A phenylalanine on a β-strand marks this site on the Xenopus serine/threonine-protein kinase N2-like, offering an aromatic ring around which a 76-residue minibinder gathers its side chains. All structures and binding effects described here are computed, and none is measured.

Target sequence: MDQPTAFAGVLREQRILLLAKKENCHFLTRLFASFSTEHYICLAMEFVEGGDLASHLVRNGMSQERTRFYSACIVLGLQFLHDRNITHRDLKLENVLLDRDGYAKITDFGISKEGMSFTDRSQTQCGTLPYMAPEMFTQYPYTRSVDWWGLGVCIYLMRLSQVSALQ

Starting binder: QEILNIEVFFDNGRRLVLKAYSKEGFIDEVIEGLKKLADEYDSNLKAIFEYEEDGKIKKEEKKIPSKKKKKKKKKK

Structure prediction before any mutation:
Amino acid sequence: MDQPTAFAGVLREQRILLLAKKENCHFLTRLFASFSTEHYICLAMEFVEGGDLASHLVRNGMSQERTRFYSACIVLGLQFLHDRNITHRDLKLENVLLDRDGYAKITDFGISKEGMSFTDRSQTQCGTLPYMAPEMFTQYPYTRSVDWWGLGVCIYLMRLSQVSALQ
Amino acid sequence: QEILNIEVFFDNGRRLVLKAYSKEGFIDEVIEGLKKLADEYDSNLKAIFEYEEDGKIKKEEKKIPSKKKKKKKKKK
């Protein structure tokens, strides 16, 4: 029911990206153009020069100051989505890109959930195992708070890199 | 053939990454969409398709000229 198919997921991503473009959200990736027919969809996304945050962490480590800054960017991106009843459901370091100015942007909305208000719940088990909230593995419905759990994992991983770099 | 990445370059240096979803044979549809984009922005485009064939990663370059750029070059 709320489990994405490949085509439904692309349409959902298109709608979310168009919304972010219309409202000029700086903390989600920007859709430049889209082309669609009844048989295919192509989303032309801006290239985000800094690459993904997971790769950045592996190559360069992560300072405490950058951890705070990127976390704030992610919070603002999630807030944009949640204010519009959208839950990302797959927040992870690989889905956070860094632009040329050093800002972090959330991407990849293929398994996001639309129409999920503060009190609404979902049962679909989706996302990426290390980042998934525990309640997503139960029979009980979960809320938009699963995105904040994902952010918590992202922060933990960024801080763990700081510890490793000091040794 | 599975397409892994599509990057598009404009004359002015703008760079895009494409996500394309189709049942089959969508490279031609992507190229047709890119032709419209080239015309809309009055720019030639260079598209680099990265795909997997027989377990190996390969790249293919396609040049997509703008009709508006061709008309400008013919004017005197």

That ring is target Phe32, surrounded by binder Phe10, Arg14, Leu16, Leu37 and Tyr41. The binder's second strand pairs with the backbone of target Ile41, Leu43, Met45 and Phe47, while its helix lies over target Phe35 and Tyr40. Each trial makes replacements in the reference, the best binder so far, and is compared with it.

Trial 1, L16W/Y21W, changes a leucine touching target Phe32, Met45 and Glu46 and a tyrosine against target Val10. Predicted binding is weaker. Binder Trp21 reaches target Ala6 and Phe7, but binder Phe10 and Arg14 leave target Phe32, and the backbone bond to target Phe47 goes. The bulk at position 16 may displace its neighbours.

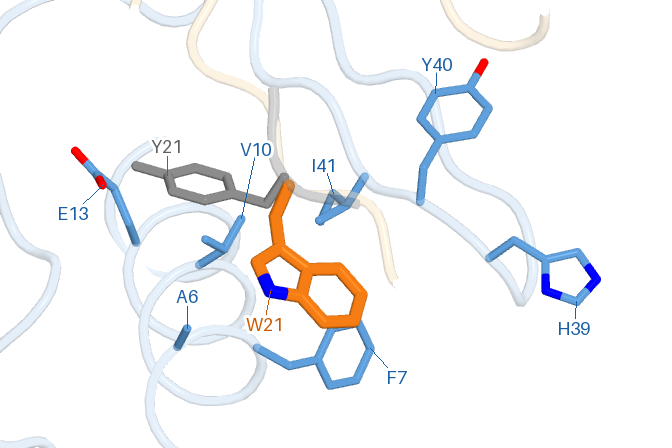
Y21W near target Ala6, Phe7 and Val10, with the old side chain gray, the new one orange and target residues blue. These views use one predicted model apiece and draw its polar contacts as dashes; the text goes by what most predictions agree on, which may be fewer bonds.

Trial 2, S22D/Y41F, replaces a serine hydrogen-bonded to the backbone of target His39 and a tyrosine on target Phe32. Predicted affinity is much lower. Binder Phe41 keeps its contact, whereas Asp22 only grazes target His39 and Tyr40. Charged aspartate cannot donate a hydrogen bond as serine does, which may contribute.

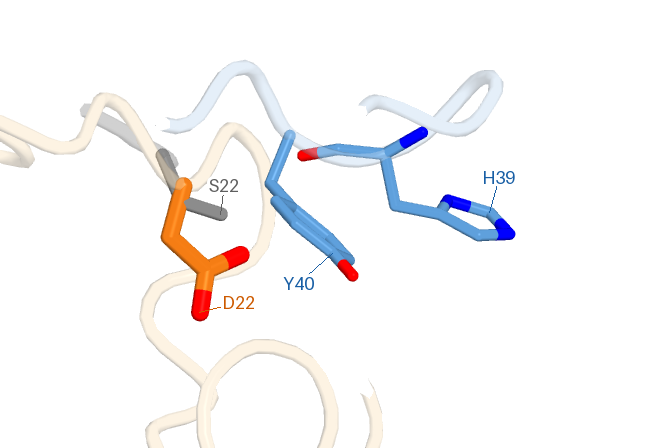
S22D beside target His39 and Tyr40.

In trial 3, F10D/K19Q alters a ring against target Phe32 and a lysine salt-bridged to target Glu13 and Asp108. The pair is predicted to destabilize the complex greatly, and no reliable arrangement emerges. Losing either the nonpolar cover or the charge pairing could be responsible.

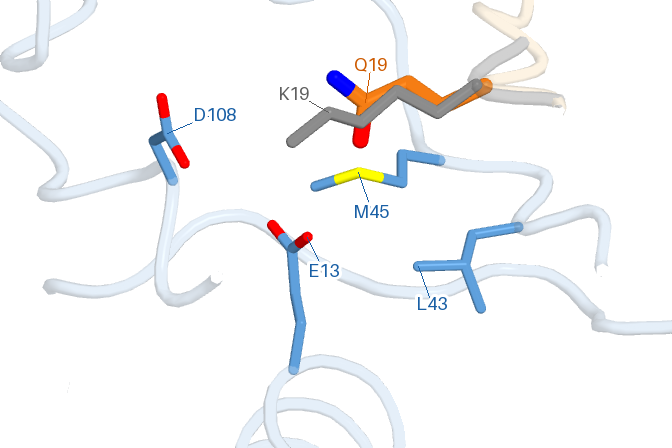
K19Q with target Glu13, Leu43, Met45 and Asp108.

Trial 4, F10S/R15L, changes that same binder ring and an arginine lying along target Phe47. The modelled interaction gets far weaker, leaving the binder's placement uncertain. Both trials that remove binder Phe10 suggest it matters, though neither isolates it.

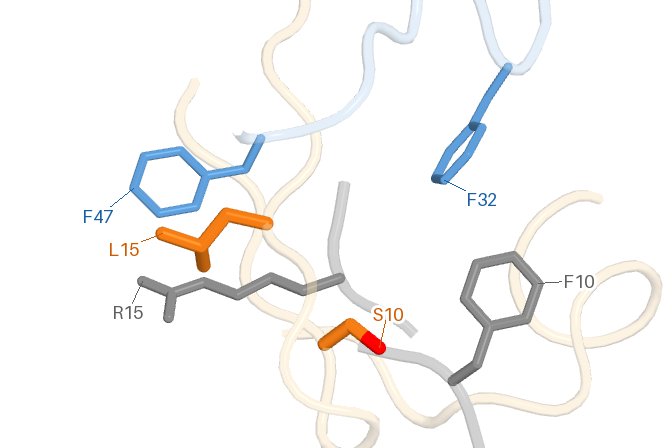
F10S/R15L with target Phe32 and Phe47.

Trial 5, A20M/Y21H, replaces an alanine touching target Cys42 and the tyrosine on target Val10. Predicted affinity is lower. Both contacts survive, and binder Met20 adds target Tyr40. Binder Arg14 now sits near target Arg30, a possible repulsion, but the contacts otherwise explain little.

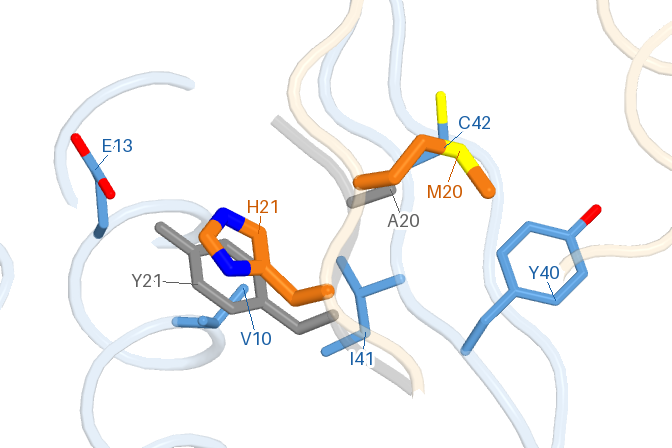
A20M/Y21H near target Val10, Tyr40 and Cys42.

Trial 6, Y21T/E29P, changes that tyrosine again, along with a helix glutamate resting on target Tyr40. Predicted binding is essentially unchanged, and the starting design remains the reference. Binder Thr21 touches target Phe7 and Val10, Pro29 stays on target Tyr40, and both retain their backbone hydrogen bonds, which may explain the tolerance.

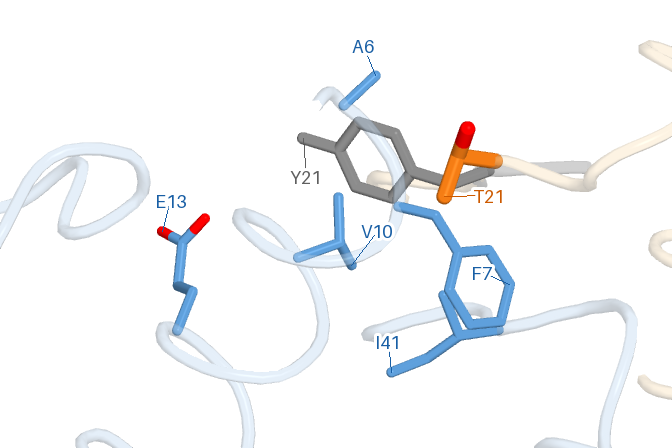
Y21T beside target Phe7, Val10 and Ile41.

In trial 7, E24G/L37F replaces a loop glutamate with no lasting target contact and a helix leucine against target Phe32 and Phe35. Predicted binding is stronger, and both replacements enter the reference. Binder Phe37 keeps those partners and adds target Ala33, although binder Lys19 loses its bridge to target Asp108. The larger ring plausibly fills this nonpolar patch better; Gly24 makes no persistent contact but could act through the binder's loop.

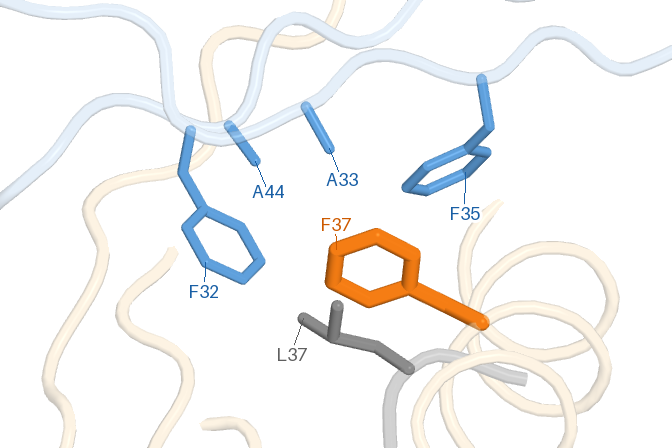
L37F among target Phe32, Ala33, Phe35 and Ala44.

Trial 8, K23T/V30M, changes a loop lysine that skims target Met1, Gln3 and His39 and a helix valine on target Tyr40. It is predicted to stabilize the complex, and both replacements are carried forward. Binder Thr23 meets target Phe7 and pairs with the backbone of target His39, while binder Met30 spans target Phe35, Tyr40 and Cys42. The bridge to target Asp108 returns. Longer backbone pairing and fuller nonpolar packing could each contribute.

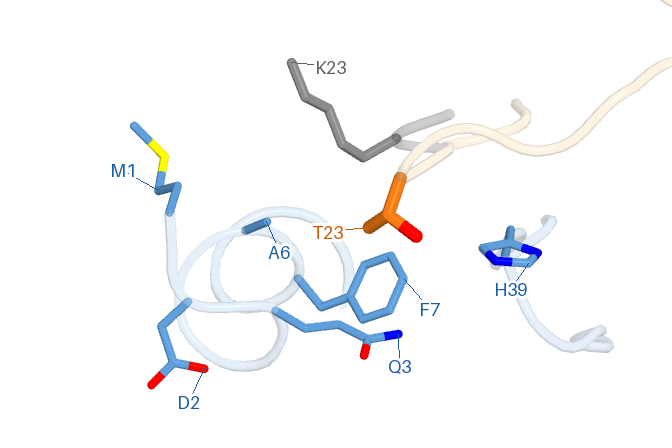
K23T near target Met1, Gln3, Phe7 and His39.

Trial 9, R15N/E29Y, replaces the arginine on target Phe47 and a glutamate that now hydrogen-bonds to target Thr37, Glu38 and His39. Predicted affinity is far lower. Binder Tyr29 touches target His39 and Tyr40 without those bonds, and binder Asn15 loses the backbone bond to target Phe47. Position 29, tolerant earlier, may have become more demanding once engaged with this loop.

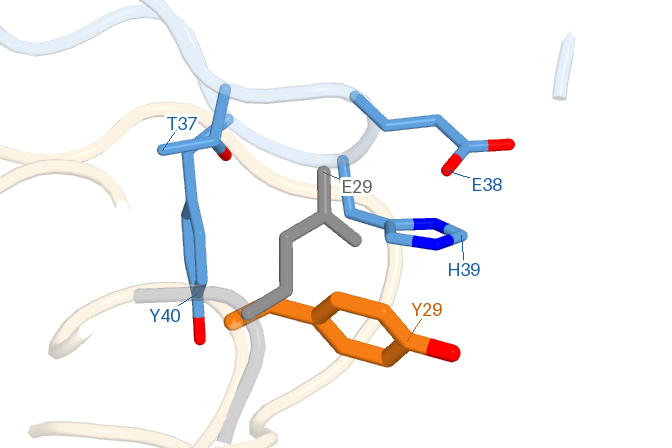
E29Y beside target Thr37, Glu38, His39 and Tyr40.

Trial 10, R15A/F37Y, changes the same arginine and the ring covering target Phe32, Ala33 and Phe35. The modelled interaction gets much weaker. Binder Tyr37 only brushes target Ala33, and the backbone bond to target Phe47 again disappears. A hydroxyl may suit the nonpolar patch poorly, though the shortened side chain at position 15 could also matter.

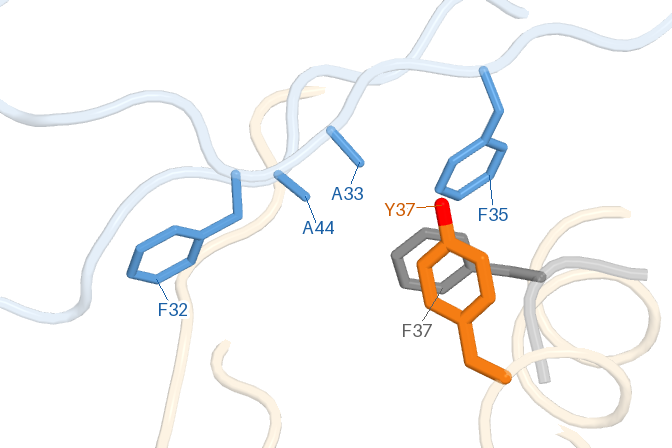
F37Y with target Phe32, Ala33, Phe35 and Ala44.

In trial 11, R14G/K19R alters the arginine against target Phe32 and the lysine bridging target Glu13 and Asp108. This is predicted to weaken binding sharply. Binder Arg19 preserves both bridges, but Gly14 and Phe10 no longer hold target Phe32. Glycine's missing side chain and flexibility may loosen this end of the strand.

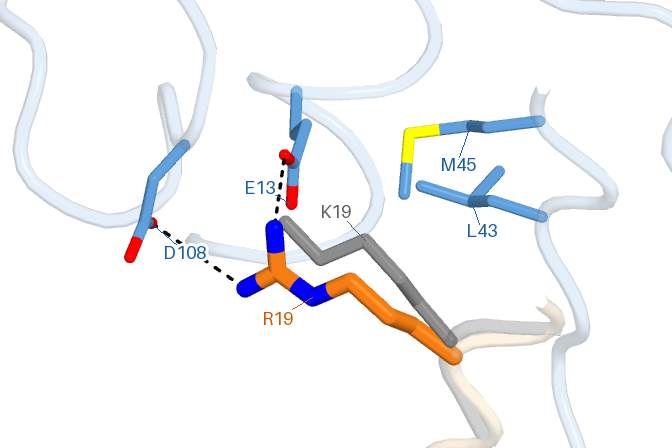
K19R near target Glu13, Met45 and Asp108.

Trial 12, L16W/G25S, replaces the leucine on target Phe32 and Glu46 and a loop glycine whose backbone bonds to target Tyr40. Predicted binding is much weaker. Binder Ser25 loses that bond, and while Trp16 touches target Phe32, Ala33 and Ala44, binder Phe10 and Arg14 lose their contact. The echo of trial 1 suggests crowding by tryptophan.

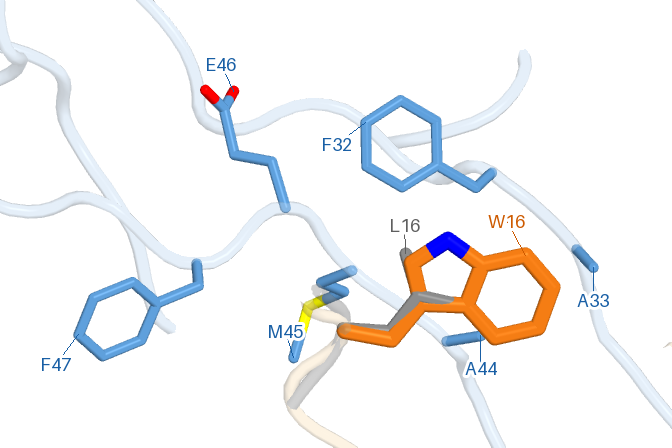
L16W among target Phe32, Ala33, Ala44 and Glu46.

Trial 13, L16Y/M30Q, changes that leucine and the methionine across target Phe35, Tyr40 and Cys42. Predicted affinity is far lower, and the binder cannot be placed with confidence. A bulky ring at position 16 or a polar amide on the nonpolar face could each be at fault.

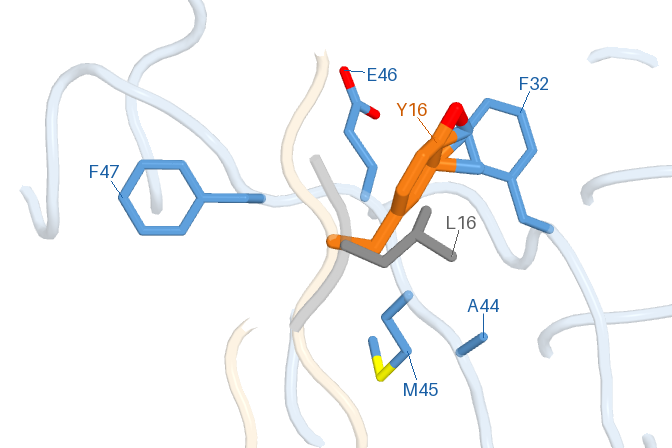
L16Y near target Phe32, Ala44 and Glu46.

Trial 14, R15M/K19L, replaces the arginine on target Phe47 and the lysine paired with target Glu13 and Asp108. It is predicted to destabilize the complex severely. Both new residues make only glancing contacts, without the former salt bridges or backbone bonds. The original charged side chains may help keep the strand seated.

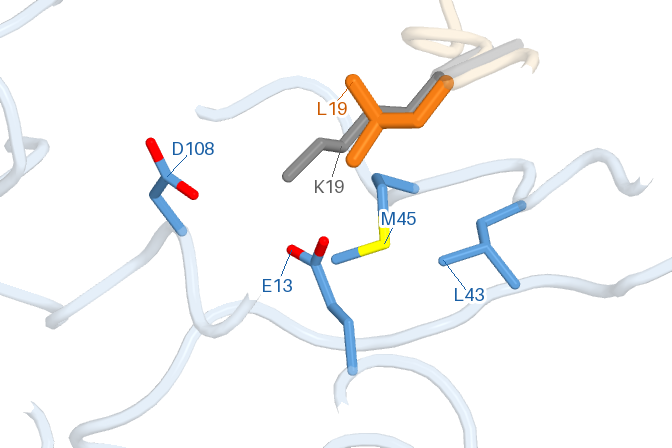
K19L with target Glu13, Leu43, Met45 and Asp108.

In trial 15, A20K/Y21Q changes an alanine now against target Tyr40 and a tyrosine that touches target Val10 and Leu43 and hydrogen-bonds to target Glu13. The modelled interaction gets far weaker. Binder Gln21 keeps its backbone pairing but loses target Glu13 and Leu43, while binder Lys20 stays on target Tyr40. Those losses, or a charge beside the nonpolar face, may account for it.

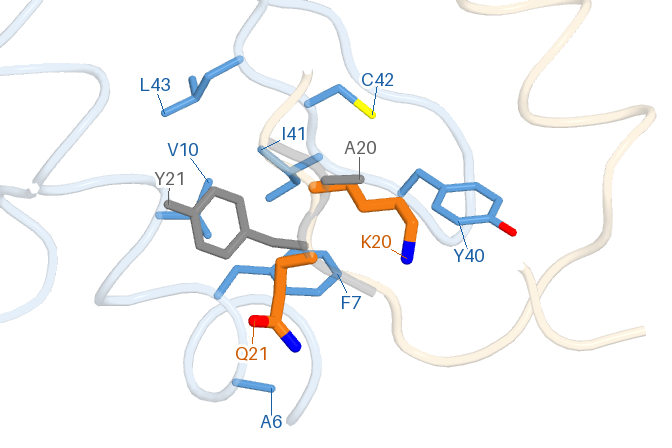
A20K/Y21Q near target Phe7, Val10, Tyr40 and Leu43.

Trial 16, R14L/M30E, replaces the arginine on target Phe32 and the methionine over target Phe35, Tyr40 and Cys42. Predicted binding is much weaker, with no dependable structure to inspect. Burying a carboxylate there is probably costly, although the replacement at position 14 may share the blame.

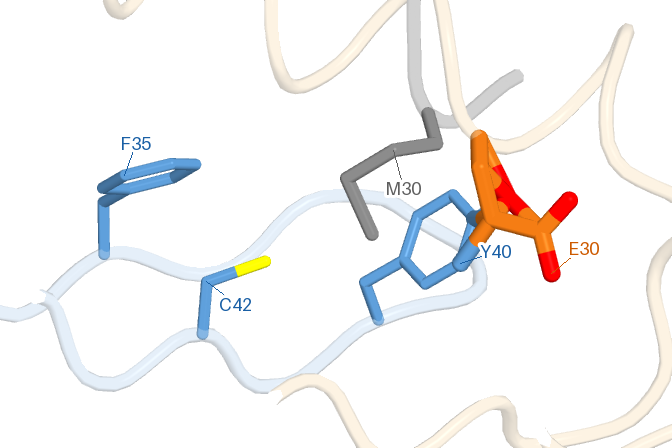
M30E with target Phe35, Tyr40 and Cys42.

Trial 17, E29Q/Y41K, changes the glutamate bonded to the target's Thr37–His39 loop and the tyrosine on target Phe32. The pair is predicted to weaken binding greatly. Binder Lys41 still reaches target Phe32, but binder Gln29 keeps only faint contact with target Tyr40. Since glutamine is similar in size, the loop may favor the carboxylate itself.

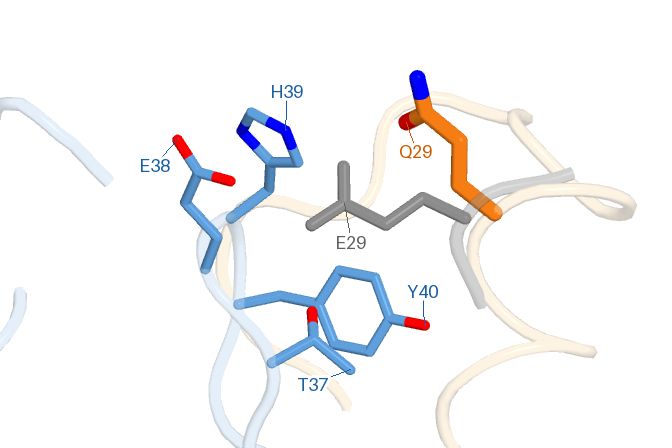
E29Q beside target Thr37, Glu38, His39 and Tyr40.

Trial 18, R14I/F37I, replaces the arginine against target Phe32 and the ring on target Phe32, Ala33 and Phe35. Predicted affinity is much lower. Binder Ile37 retains target Ala33 and Phe35 but loses target Phe32, which binder Ile14 hardly reaches. Uncovering that ring probably outweighs a new salt bridge between binder Glu40 and target Lys21.

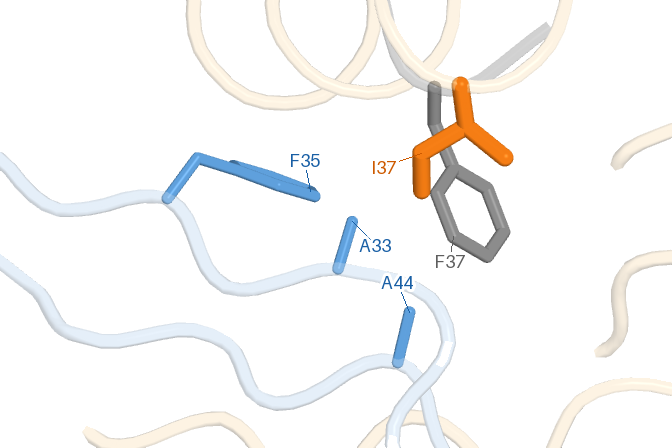
F37I near target Ala33, Phe35 and Ala44, with the old binder superimposed on the new pose.

The best design is the reference from trial 8, carrying K23T/E24G/V30M/L37F. Its predicted binding is far stronger than that of the start, and its interface is modelled with confidence.

Final binder: QEILNIEVFFDNGRRLVLKAYSTGGFIDEMIEGLKKFADEYDSNLKAIFEYEEDGKIKKEEKKIPSKKKKKKKKKK

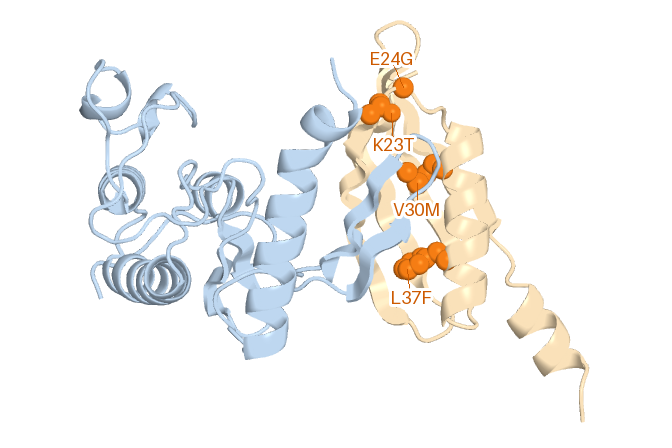
The final complex, with the target pale blue, the binder pale orange and side chains that differ from the start as orange spheres.

The predictions favor a binder strand paired along the target backbone from His39 to Phe47, with nonpolar side chains covering the adjoining face. Because replacements come in pairs, preferences at single positions remain inferences. Around target Phe32, the favored binder residues are Phe10, Leu16 and Phe37, flanked by the long Arg14 and aromatic Tyr41. A flexible, nonpolar Met30 and a small Ala20 in the binder suit the surface around target Tyr40.

The favored polar anchors are a positive binder Lys19 for target Glu13 and Asp108, and a negative binder Glu29 for the target's Thr37–His39 loop. Binder Arg15 holds one end of the strand pairing and Thr23 the other, in a turn with Ser22, Gly24 and Gly25. Binder Tyr21 links target Val10 and Glu13, though threonine is tolerated there in the starting context. The predictions argue against large rings at binder position 16, polar or charged groups at 10 and 30, tyrosine or isoleucine at 37, and gaining contacts elsewhere at the cost of backbone pairing or the cover over target Phe32.